# Substitutions in an antibody Fv directed at ribosomal protein L25

The binder, an antibody Fv, covered a patch of β-strands and adjoining loops on ribosomal protein L25 (general stress protein Ctc) from Dethiosulfovibrionaceae. The strands presented aliphatic and aromatic side chains, while the loops offered charged groups and exposed backbone.

Target sequence: MSENVKIILEARNETGKEVCGRLRRQGCLPVVVYGPGMKEPLLAKTDAKAAEAYLVGDFKSCQYDVTLPCGTVKTCSIKSAAKNHGTDQLLHIDFYCAE

Starting design: VH: EVQLVQSGAEVKKPGSSVKVSCKASGGTFDIYILSWVRQAPGQGLEWMGGILSLFGITNYAQKFQGRVTITADESTSTAYMELSSLRSEDTAVYYCARRDLGGPDPISSWGQGTLVTVSS VL: NFMLTQPHSVSESPGKTVTISCTRSSGSIGDYNVYWYQQRPGSAPTTVIYRDDKRPSGVPDRFSGSIDSSSNSASLTISGLKTEDEADYYCQSSEGDGLYLVFGGGTKLTVL

The predicted pose of the binder on its target:
Amino acid sequence: MSENVKIILEARNETGKEVCGRLRRQGCLPVVVYGPGMKEPLLAKTDAKAAEAYLVGDFKSCQYDVTLPCGTVKTCSIKSAAKNHGTDQLLHIDFYCAE
Amino acid sequence: EVQLVQSGAEVKKPGSSVKVSCKASGGTFDIYILSWVRQAPGQGLEWMGGILSLFGITNYAQKFQGRVTITADESTSTAYMELSSLRSEDTAVYYCARRDLGGPDPISSWGQGTLVTVSS
Amino acid sequence: NFMLTQPHSVSESPGKTVTISCTRSSGSIGDYNVYWYQQRPGSAPTTVIYRDDKRPSGVPDRFSGSIDSSSNSASLTISGLKTEDEADYYCQSSEGDGLYLVFGGGTKLTVL
């Protein structure tokens, strides 16, 4: 029996210019969630240290139980994760949620 | 507010390609959707495709699949639309439109339009 | 794949109210956000309604948007019509992952 890794996303109240840089300095990672059944792509954030645990091994082959800021849980995959190659810092993650 | 400035008008021969640019100024959001929309003379708005910034996720209208390529260069804040195998019915004004997902008012900003004329 | 159907034209007198419909041919109108654009002759479009019923800053409150699930349609309502409201109006919705857009055919509003 397998259990998906559980990810909790927080509401992104921060808006405007240079927001992603501020989030990363605050220990947060910007996240986009998209897929069928969403009225539009959702902006969120997650803890950057917790995200390092999501991005080990063959993480693009995994499914995740993602709790959205509204409390809804969706089964999602990671479509991409970006790092700054010079610093190895995580920059952002996008989740695709088919359900 | 973000302003979108497009490249100038072009006259092209059938069978050639055109590449229109769309440069953003006045602000930068890290996550936005940029769409290309065209309008033939006397006609309505027709969505060609779009790109979700930073992630490079593109979707194209089926009518243009295989003929259109949309790209973005975040270092210059510029998006591009290339349409190949041009025909006379591709004569239109081409608009870029940008929706900022993270702003308090995620409304589309529209470029001024680029007239592309395809004639022999 | 779906269509958004708008009337080709509508007309009404200054001071009156007009409603422009936008009917979705398949899928639910409520599943994706609806946008409305105004285009005056020779100009680029501008947004007058976003996310179904919200107005951008600078758009008068006489512009309103609504969704009717029973008719599977969206509506743009303009009250207190002014001659400056004479323009083409387009609705826009989405499908799939929300990145695929569809525009309505457009409605020419004439203010007599």
């Amino acid at each position: 029996m397998s259990e998906n890794v559980k990810i909790i996303l927080e509401a992104r109240n921060e808006t405007g210019k240079e927001v992603c840089g501020r989030l990363r300095r605050q220990g947060c990672l910007p996240v986009v969630v998209y897929g069928p059944g969403m009225k539009e792509p959702l902006l969120a954030k997650t803890d950057a240290k917790a995200a390092e645990a999501y991005l080990v091994g063959d993480f693009k082959s995994c499914q995740y139980d993602v709790t959205l800021p509204c409390g809804t849980v969706k089964t999602c995959s990671i479509k991409s994760a970006a790092k700054n190659h010079g610093t190895d810092q995580l920059l952002h993650i996008d989740f695709y949620c088919a359900e | 507010e973000v302003q979108l400035v497009q490249s100038g008008a072009e006259v092209k021969k059938p069978g050639s390609s055109v590449k229109v640019s769309c440069k953003a100024s006045g602000g930068t959001f890290d996550i936005y959707i940029l769409s290309w929309v065209r309008q033939a003379p006397g006609q309505g708005l027709e969505w060609m495709g779009g790109i979700l910034s930073l992630f490079g996720i593109t979707n194209y209208a089926q009518k243009f699949q295989g003929r259109v390529t949309i790209t973005a260069d975040e270092s210059t804040s510029t998006a591009y639309m290339e349409l190949s195998s041009l025909r006379s019915e591709d004569t239109a004004v081409y608009y870029c439109a940008r929706r900022d997902l993270g702003g308090p008012d995620p409304i589309s900003s529209w470029g001024q339009g680029t007239l592309v004329t395809v004639s022999s | 794949n779906f269509m958004l159907t708008q009337p080709h034209s509508v007309s009404e007198s200054p001071g009156k109210t007009v409603t422009i419909s936008c009917t979705r041919s398949s899928g639910s109108i409520g599943d994706y956000n609806v946008y409305w654009y105004q285009q005056r002759p020779g100009s680029a479009p501008t947004t007058v309604i976003y996310r179904d019923d919200k107005r951008p800053s600078g758009v008068p409150d006489r512009f309103s948007g609504s969704i009717d699930s029973s008719s599977n349609s969206a509506s743009l309502t303009i009250s207190g019509l002014k001659t400056e409201d004479e323009a083409d109006y387009y609705c826009q919705s989405s499908e799939g992952d929300g990145l695929y857009l569809v525009f309505g055919g457009g409605t020419k509003l004439t203010v007599l």

All structures and binding effects described here were computed rather than measured, and however plausible, they remain predictions. Numbering is sequential along each chain and follows no antibody scheme. Binder residues are marked VH or VL, and unmarked residues belong to the target.

At the start, VH I31 lay against V32 and L43, VH F55 against V32, H92 and D94, and VH I57 against Y34. VH I33 and VH L101 covered P41, and VH D30 formed a salt bridge with R12. The VL loops gathered around Y34, G35, K39 and E40, with salt bridges from VL R51 to E40 and from VL D52 to K39. Each candidate was built on the best design so far, called the working design, and compared with it.

## 1. VH P104K/VL Y32W

Following VH P104K/VL Y32W, predicted binding was essentially unchanged. The larger ring of VL W32 kept the contact with K39 and also reached P36, while VH K104 lost the proline's faint contact with T15. The added packing brought no net benefit, and the starting sequence remained the working design.

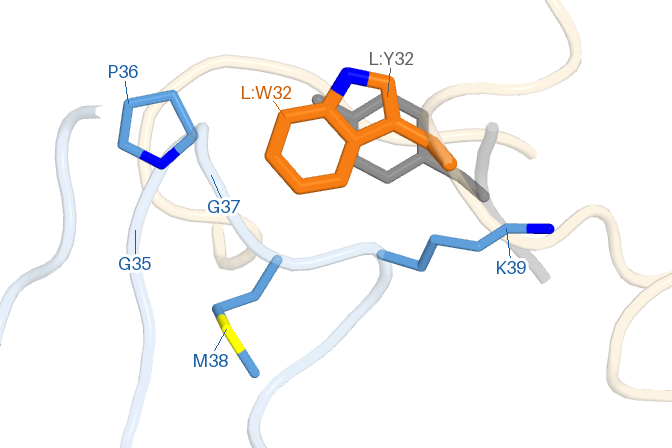
VL Y32W beside target residues G35 to K39, with the old side chain in gray, the new one in orange and the target's residues in blue. These views use one predicted model apiece and draw its polar contacts as dashes; the discussion ignores those that don't recur across predictions.

## 2. VH L101I/VL G96I

The VH L101I/VL G96I candidate looked like a step backward in the predictions. VH L101 had rested on P41 and L43, and VL G96 had grazed G35 and P36. The new complex could not be modelled reliably. Branching nearer the backbone may have spoiled the leucine's fit, or the glycine site may have lacked room. Neither substitution was kept.

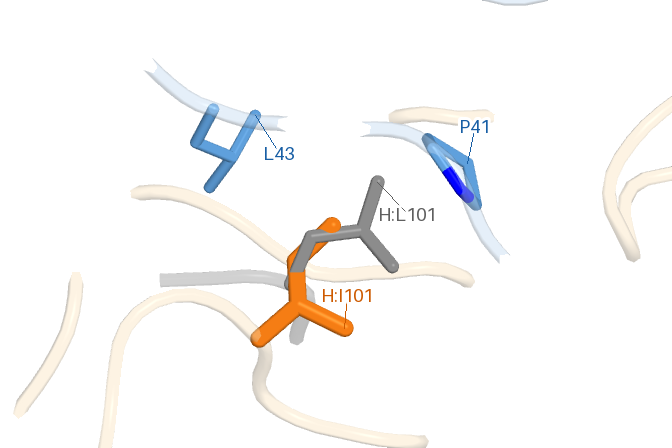
VH L101I with target residues P41 and L43.

## 3. VH G102L/P104I

With VH G102L/P104I, the binder's predicted hold on the target loosened. Both original CDR-H3 residues had skimmed T15, and the glycine also lay near G16 and L43. No dependable placement emerged for the candidate, which was dropped. Glycine and proline strongly influence backbone shape, so replacing them may have distorted the loop.

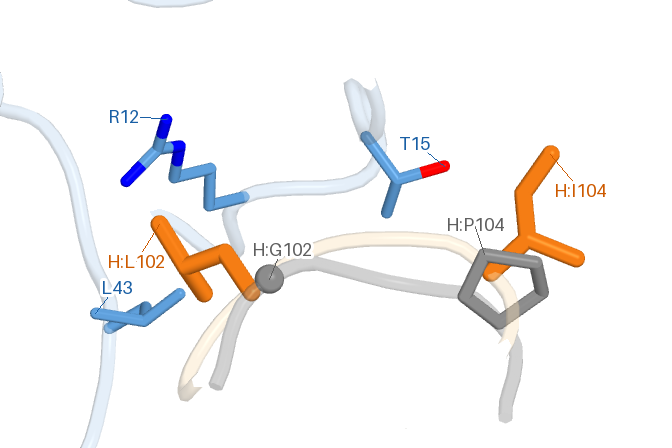
VH G102L/P104I laid onto the earlier design's pose, with target residues R12, T15 and L43.

## 4. VL D31I/Y35V

Following VL D31I/Y35V, the complex showed impaired computed binding. VL Y35 had formed a hydrogen bond with E40, which a valine side chain cannot do, and VL D31 had only brushed M38 and K39. The new contacts were uncertain, but aliphatic side chains plausibly made poor partners for this charged loop. The pair was discarded.

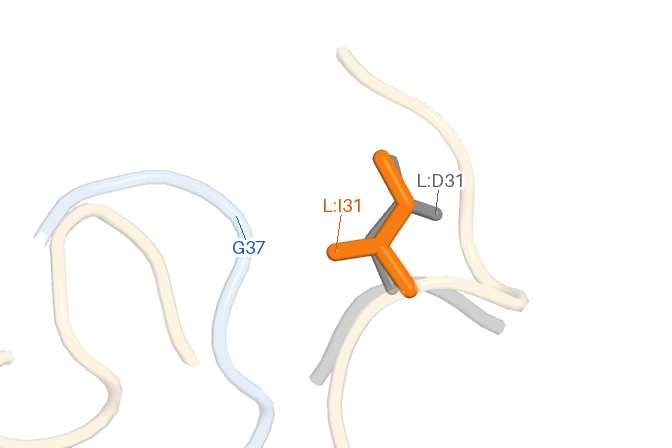
VL D31I near target residue G37.

## 5. VH D30V/G103Y

The VH D30V/G103Y candidate was predicted to be a setback. Valine removed the carboxylate that had paired with R12, and tyrosine added a large ring where glycine had scarcely met T15. Either could have been responsible, and the modelled complex was too uncertain to distinguish them. The working design stood.

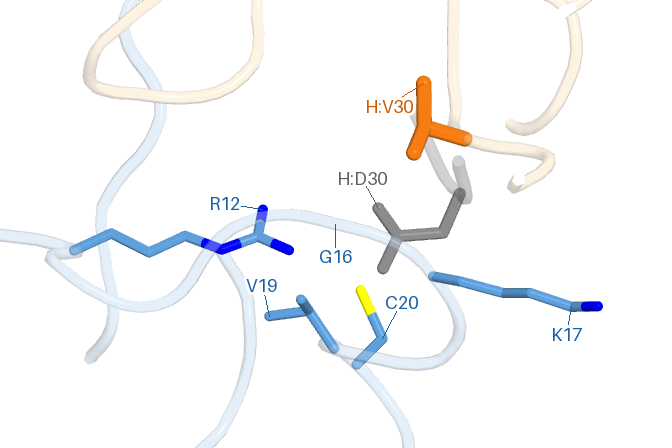
VH D30V laid onto the earlier design's pose, with target residues R12, G16, K17, V19 and C20.

## 6. VL D31N

With VL D31N, the modelled hold on the target stayed about the same. Asparagine made the same marginal contact with M38 and K39 as aspartate, while VH F55 slipped off D94 elsewhere. The negative charge at VL position 31 therefore appeared dispensable, despite the nearby lysine. The substitution was not adopted.

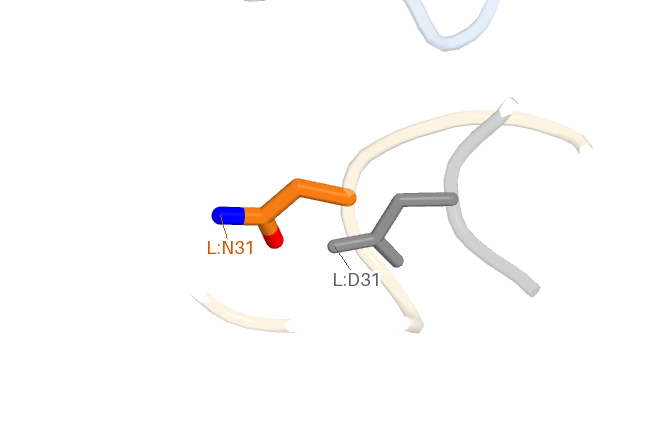
VL D31N, with no target residue close enough to be drawn.

## 7. VL G30Q

Following VL G30Q, the complex showed no clear change in predicted binding. A glancing contact with K39 became a hydrogen bond through the backbone of VL Q30, and VH I57 reached D94. However, VL Y32 stopped packing against K39, and VL Y35 lost its hydrogen bond to E40. Gains and losses may have cancelled, and the glycine stayed.

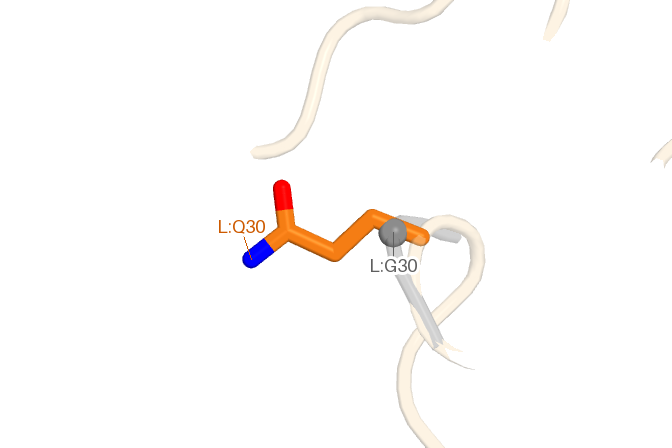
VL G30Q, with no target residue within drawing distance.

## 8. VL D97L

The VL D97L candidate came out worse in the predictions. VL D97 had fitted against Y34 and G35, whereas the leucine variant had no well-defined binding geometry. A more hydrophobic residue does not necessarily pack better, and the short, polar aspartate may have better suited this junction of strand and loop. It was retained.

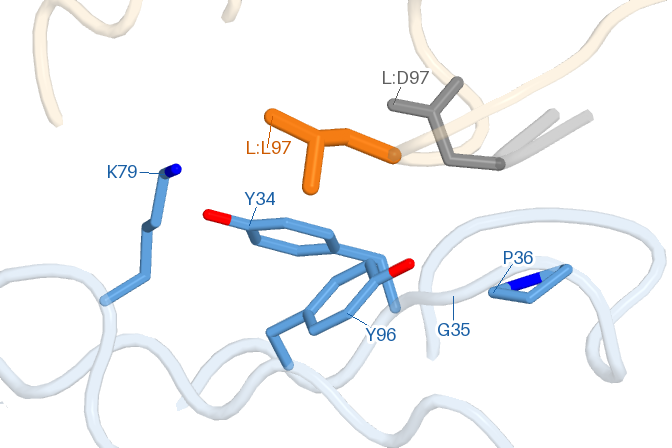
VL D97L with target residues Y34, G35, P36, K79 and Y96.

## 9. VH T28E/D30L

With VH T28E/D30L, the computed hold weakened. VH T28 had lightly touched G16, K17 and E18, and VH D30 had supplied the salt bridge to R12, which leucine cannot form. No trustworthy structure was obtained. As in candidate 5, loss of that bridge was a likely cause, although the accompanying substitution could also have contributed. Both were set aside.

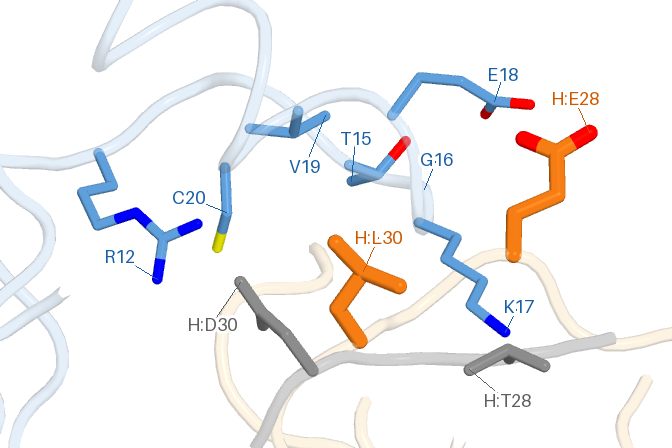
VH T28E/D30L with target residues R12 and T15 to C20.

## 10. VH F29S

Following VH F29S, the complex showed improved predicted binding. The phenylalanine had made little contact with G16 and K17, and serine only grazed G16. Elsewhere, the backbone of VH L54 gained a hydrogen bond to H92. The local contacts did not explain the improvement, though removing a bulky ring may have let the VH loops settle differently. This candidate became the working design.

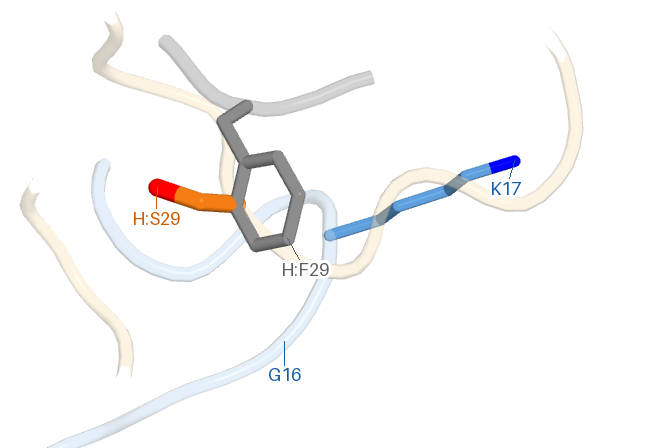
VH F29S with target residues G16 and K17.

## 11. VH F55Y/VL N33K

The VH F55Y/VL N33K candidate looked like a large step backward in the modelling and could not be placed with confidence. VH F55 had covered V32, H92 and D94, where an added hydroxyl might have been hard to accommodate. VL N33 had lain against K39 and hydrogen-bonded to E40, so a lysine there risked both losing that bond and repelling K39. The effects were not separable, and the pair was rejected.

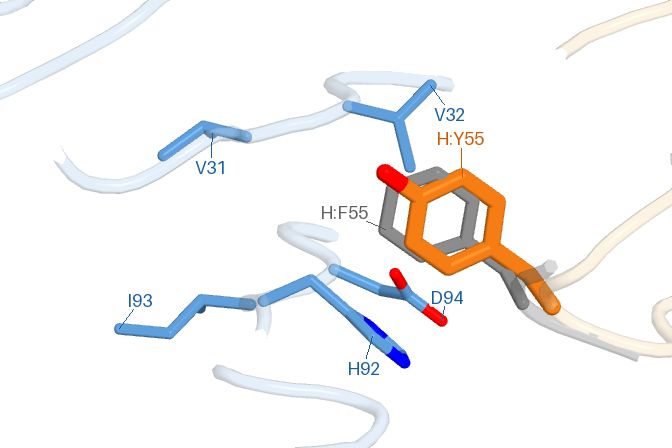
VH F55Y with target residues V31, V32, H92, I93 and D94.

## 12. VH F55H

With VH F55H, the binder's predicted grip loosened. Histidine put a smaller, more polar ring in place of the one that had rested on V32, H92 and D94. Its own contacts could not be established, but this single substitution suggested that the strand surface preferred a nonpolar ring here. Phenylalanine was kept.

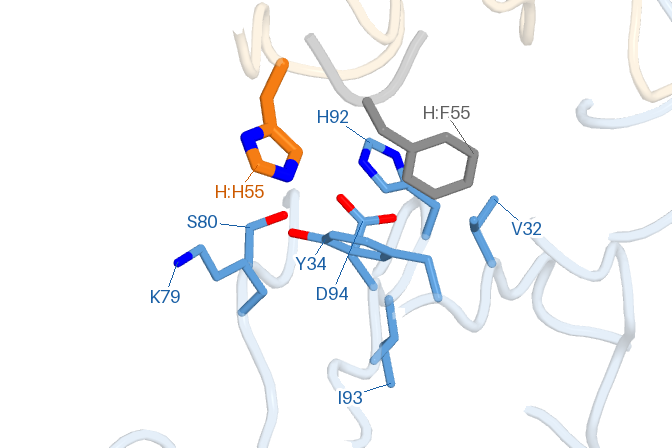
VH F55H with target residues V32, Y34, K79, S80 and H92 to D94.

## 13. VH D30L/VL L99M

Following VH D30L/VL L99M, computed binding was severely impaired. In the working design, VH D30 paired with R12, hydrogen-bonded to the backbone of V19 and C20, and lay against C20, while VL L99 contacted P41. The candidate yielded no reliable complex and was discarded. Losing the aspartate's polar interactions offered the readiest explanation, although the methionine may have shared the cost.

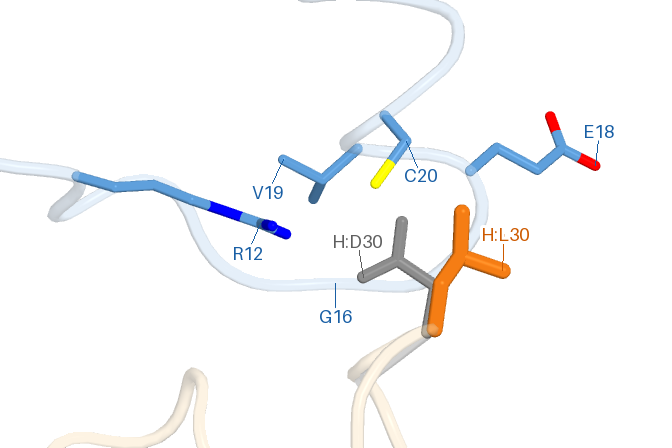
VH D30L laid onto the earlier design's pose, with target residues R12, G16, E18, V19 and C20.

## 14. VH S29D

The VH S29D candidate looked like an improvement in the predictions. Where serine had hardly reached G16, aspartate hydrogen-bonded to its backbone and formed a salt bridge with R12. A short acidic side chain apparently suited a loop offering both positive charge and accessible backbone. The substitution entered the working design.

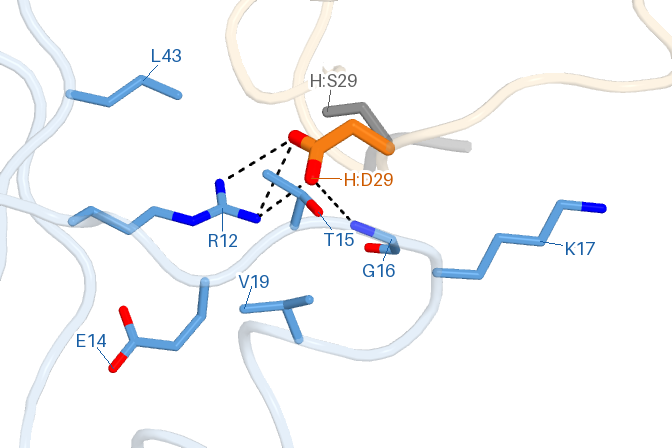
VH S29D with target residues R12, E14 to K17, V19 and L43.

## 15. VH D105S/VL D31R

With VH D105S/VL D31R, the predicted hold on the target tightened. VL R31 hydrogen-bonded to the backbone of P36, replacing the aspartate's slight contact with M38 and K39. VH position 105 had no stable contact before or after. Arginine's reach may have supplied what asparagine had not in candidate 6, although an indirect effect of VH D105S could not be excluded. Both were carried forward.

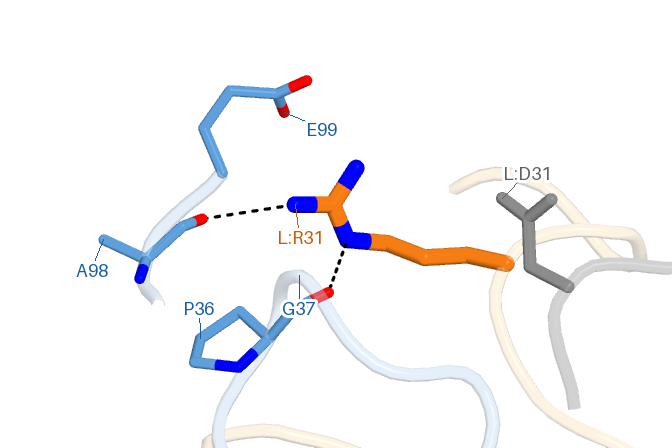
VL D31R with target residues P36, G37, A98 and E99.

## 16. VH T28S/I31W

Following VH T28S/I31W, the complex showed stronger modelled binding. VH I31 had contacted C20 and L43, whereas tryptophan spread across P30, V31, V32, L43, H92 and D94. VH S28 settled against K17, which threonine had only brushed.

The neighbouring aspartates also rearranged. VH D29 gained a backbone-to-backbone hydrogen bond with K17, packing against E18 and a hydrogen bond to the V19 backbone. VH D30 gave up its hydrogen bonds to the backbone of G16, V19 and C20. The broad indole plausibly covered the strands better, but neither substitution was tested alone. Both joined the working design.

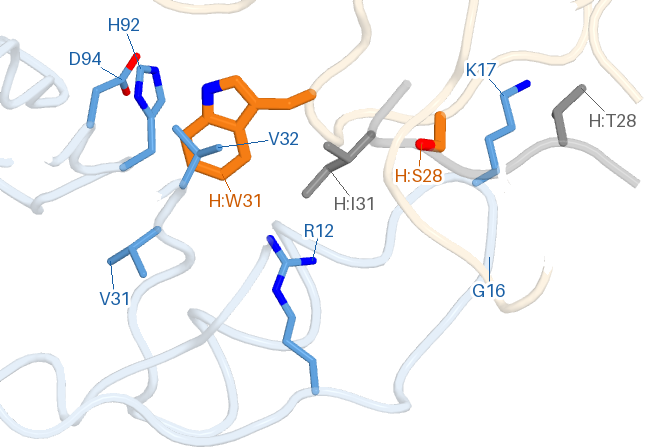
VH T28S/I31W with target residues R12, G16, K17, V31, V32, H92 and D94.

## 17. VH D29P

The VH D29P candidate was predicted to be a major setback. VH D29 had hydrogen-bonded to the backbone of helical residues V19, C20 and G21, paired its own backbone with that of K17, and lain against E18 and C20. Proline, which lacks both a carboxylate and a backbone NH, merely rested on V19.

The binder also shifted. VH D30 exchanged its R12 salt bridge for a hydrogen bond to the C20 backbone, and VH W31 left V31 and V32 and engaged R12. The aspartate thus appeared to anchor CDR-H1, and it was retained.

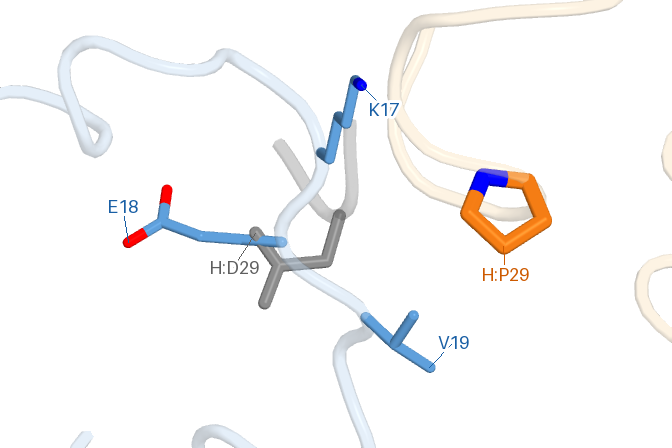
VH D29P with the old binder laid onto the new pose, showing target residues K17, E18 and V19.

## 18. VH L52R/VL Y32A

With VH L52R/VL Y32A, the computed hold slackened. VH R52 preserved the leucine's packing against Y34 and added a hydrogen bond to it. VL A32 still grazed K39 but lost the tyrosine's light contacts with P36 and M38. Elsewhere, VH F55 gained A81, A82 and H92, but VH W31 left D94, VH I33 left P41, and VL D97 lost its backbone hydrogen bond with G35. These scattered losses seemingly outweighed the gains, and the pair was not kept.

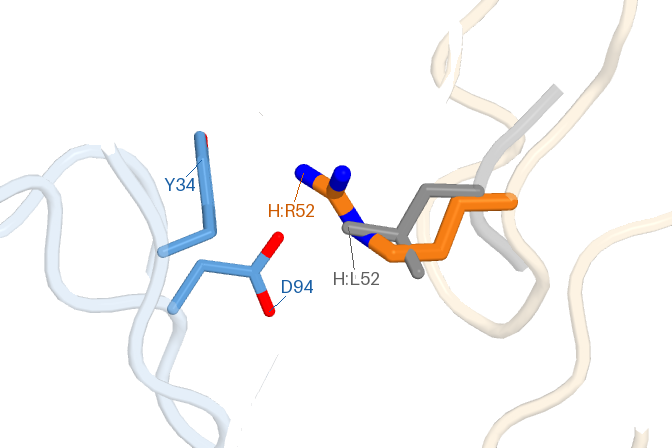
VH L52R with target residues Y34 and D94.

## The final design and the target's preferences

The best design overall was candidate 16, which carried VH T28S/F29D/I31W/D105S and VL D31R relative to the start. It was predicted to bind far better than the starting design, and its interface was modelled with confidence.

Final design: VH: EVQLVQSGAEVKKPGSSVKVSCKASGGSDDWYILSWVRQAPGQGLEWMGGILSLFGITNYAQKFQGRVTITADESTSTAYMELSSLRSEDTAVYYCARRDLGGPSPISSWGQGTLVTVSS VL: NFMLTQPHSVSESPGKTVTISCTRSSGSIGRYNVYWYQQRPGSAPTTVIYRDDKRPSGVPDRFSGSIDSSSNSASLTISGLKTEDEADYYCQSSEGDGLYLVFGGGTKLTVL

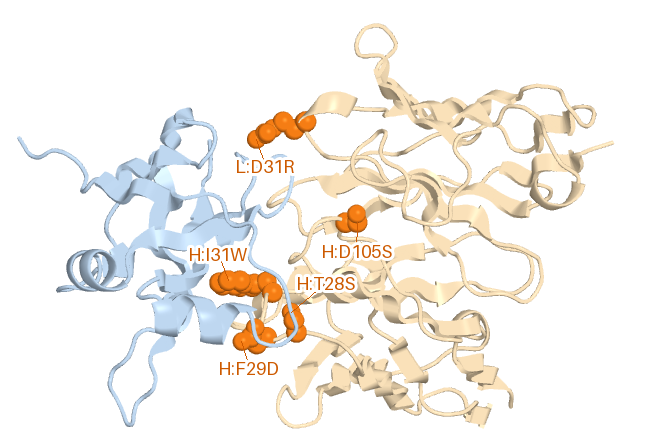
The whole final complex, with the target in pale blue, the binder in pale orange and the side chains that differ from the start as orange spheres.

The predictions favored a CDR-H1 that combined short acidic side chains with a broad aromatic one: VH D29 for the backbone of V19 to G21, VH D30 for R12, and VH W31, introduced together with VH S28, for the strands around V32. Nonpolar residues completed the VH surface, with VH I33 and VH L101 on P41, VH L52 and VH I57 on Y34, VH L54 on H92, and VH F55 now on S80.

Along the loop from G35 to E40, the favored design used polar partners. VL D97 and VL R31 bonded to the backbone at G35 and P36 respectively, VL D52 paired with K39, and VL N33, VL Y35 and VL R51 engaged E40.

Single substitutions argued against proline or phenylalanine at VH position 29, histidine at VH position 55 and leucine at VL position 97. Paired substitutions argued, less directly, against aliphatic residues at VH position 30 and bulky replacements for the CDR3 glycines. Overall, the predictions favored hydrophobic cover on the strands and matched charges and hydrogen bonds on the loops, and an added contact did not by itself make a better design.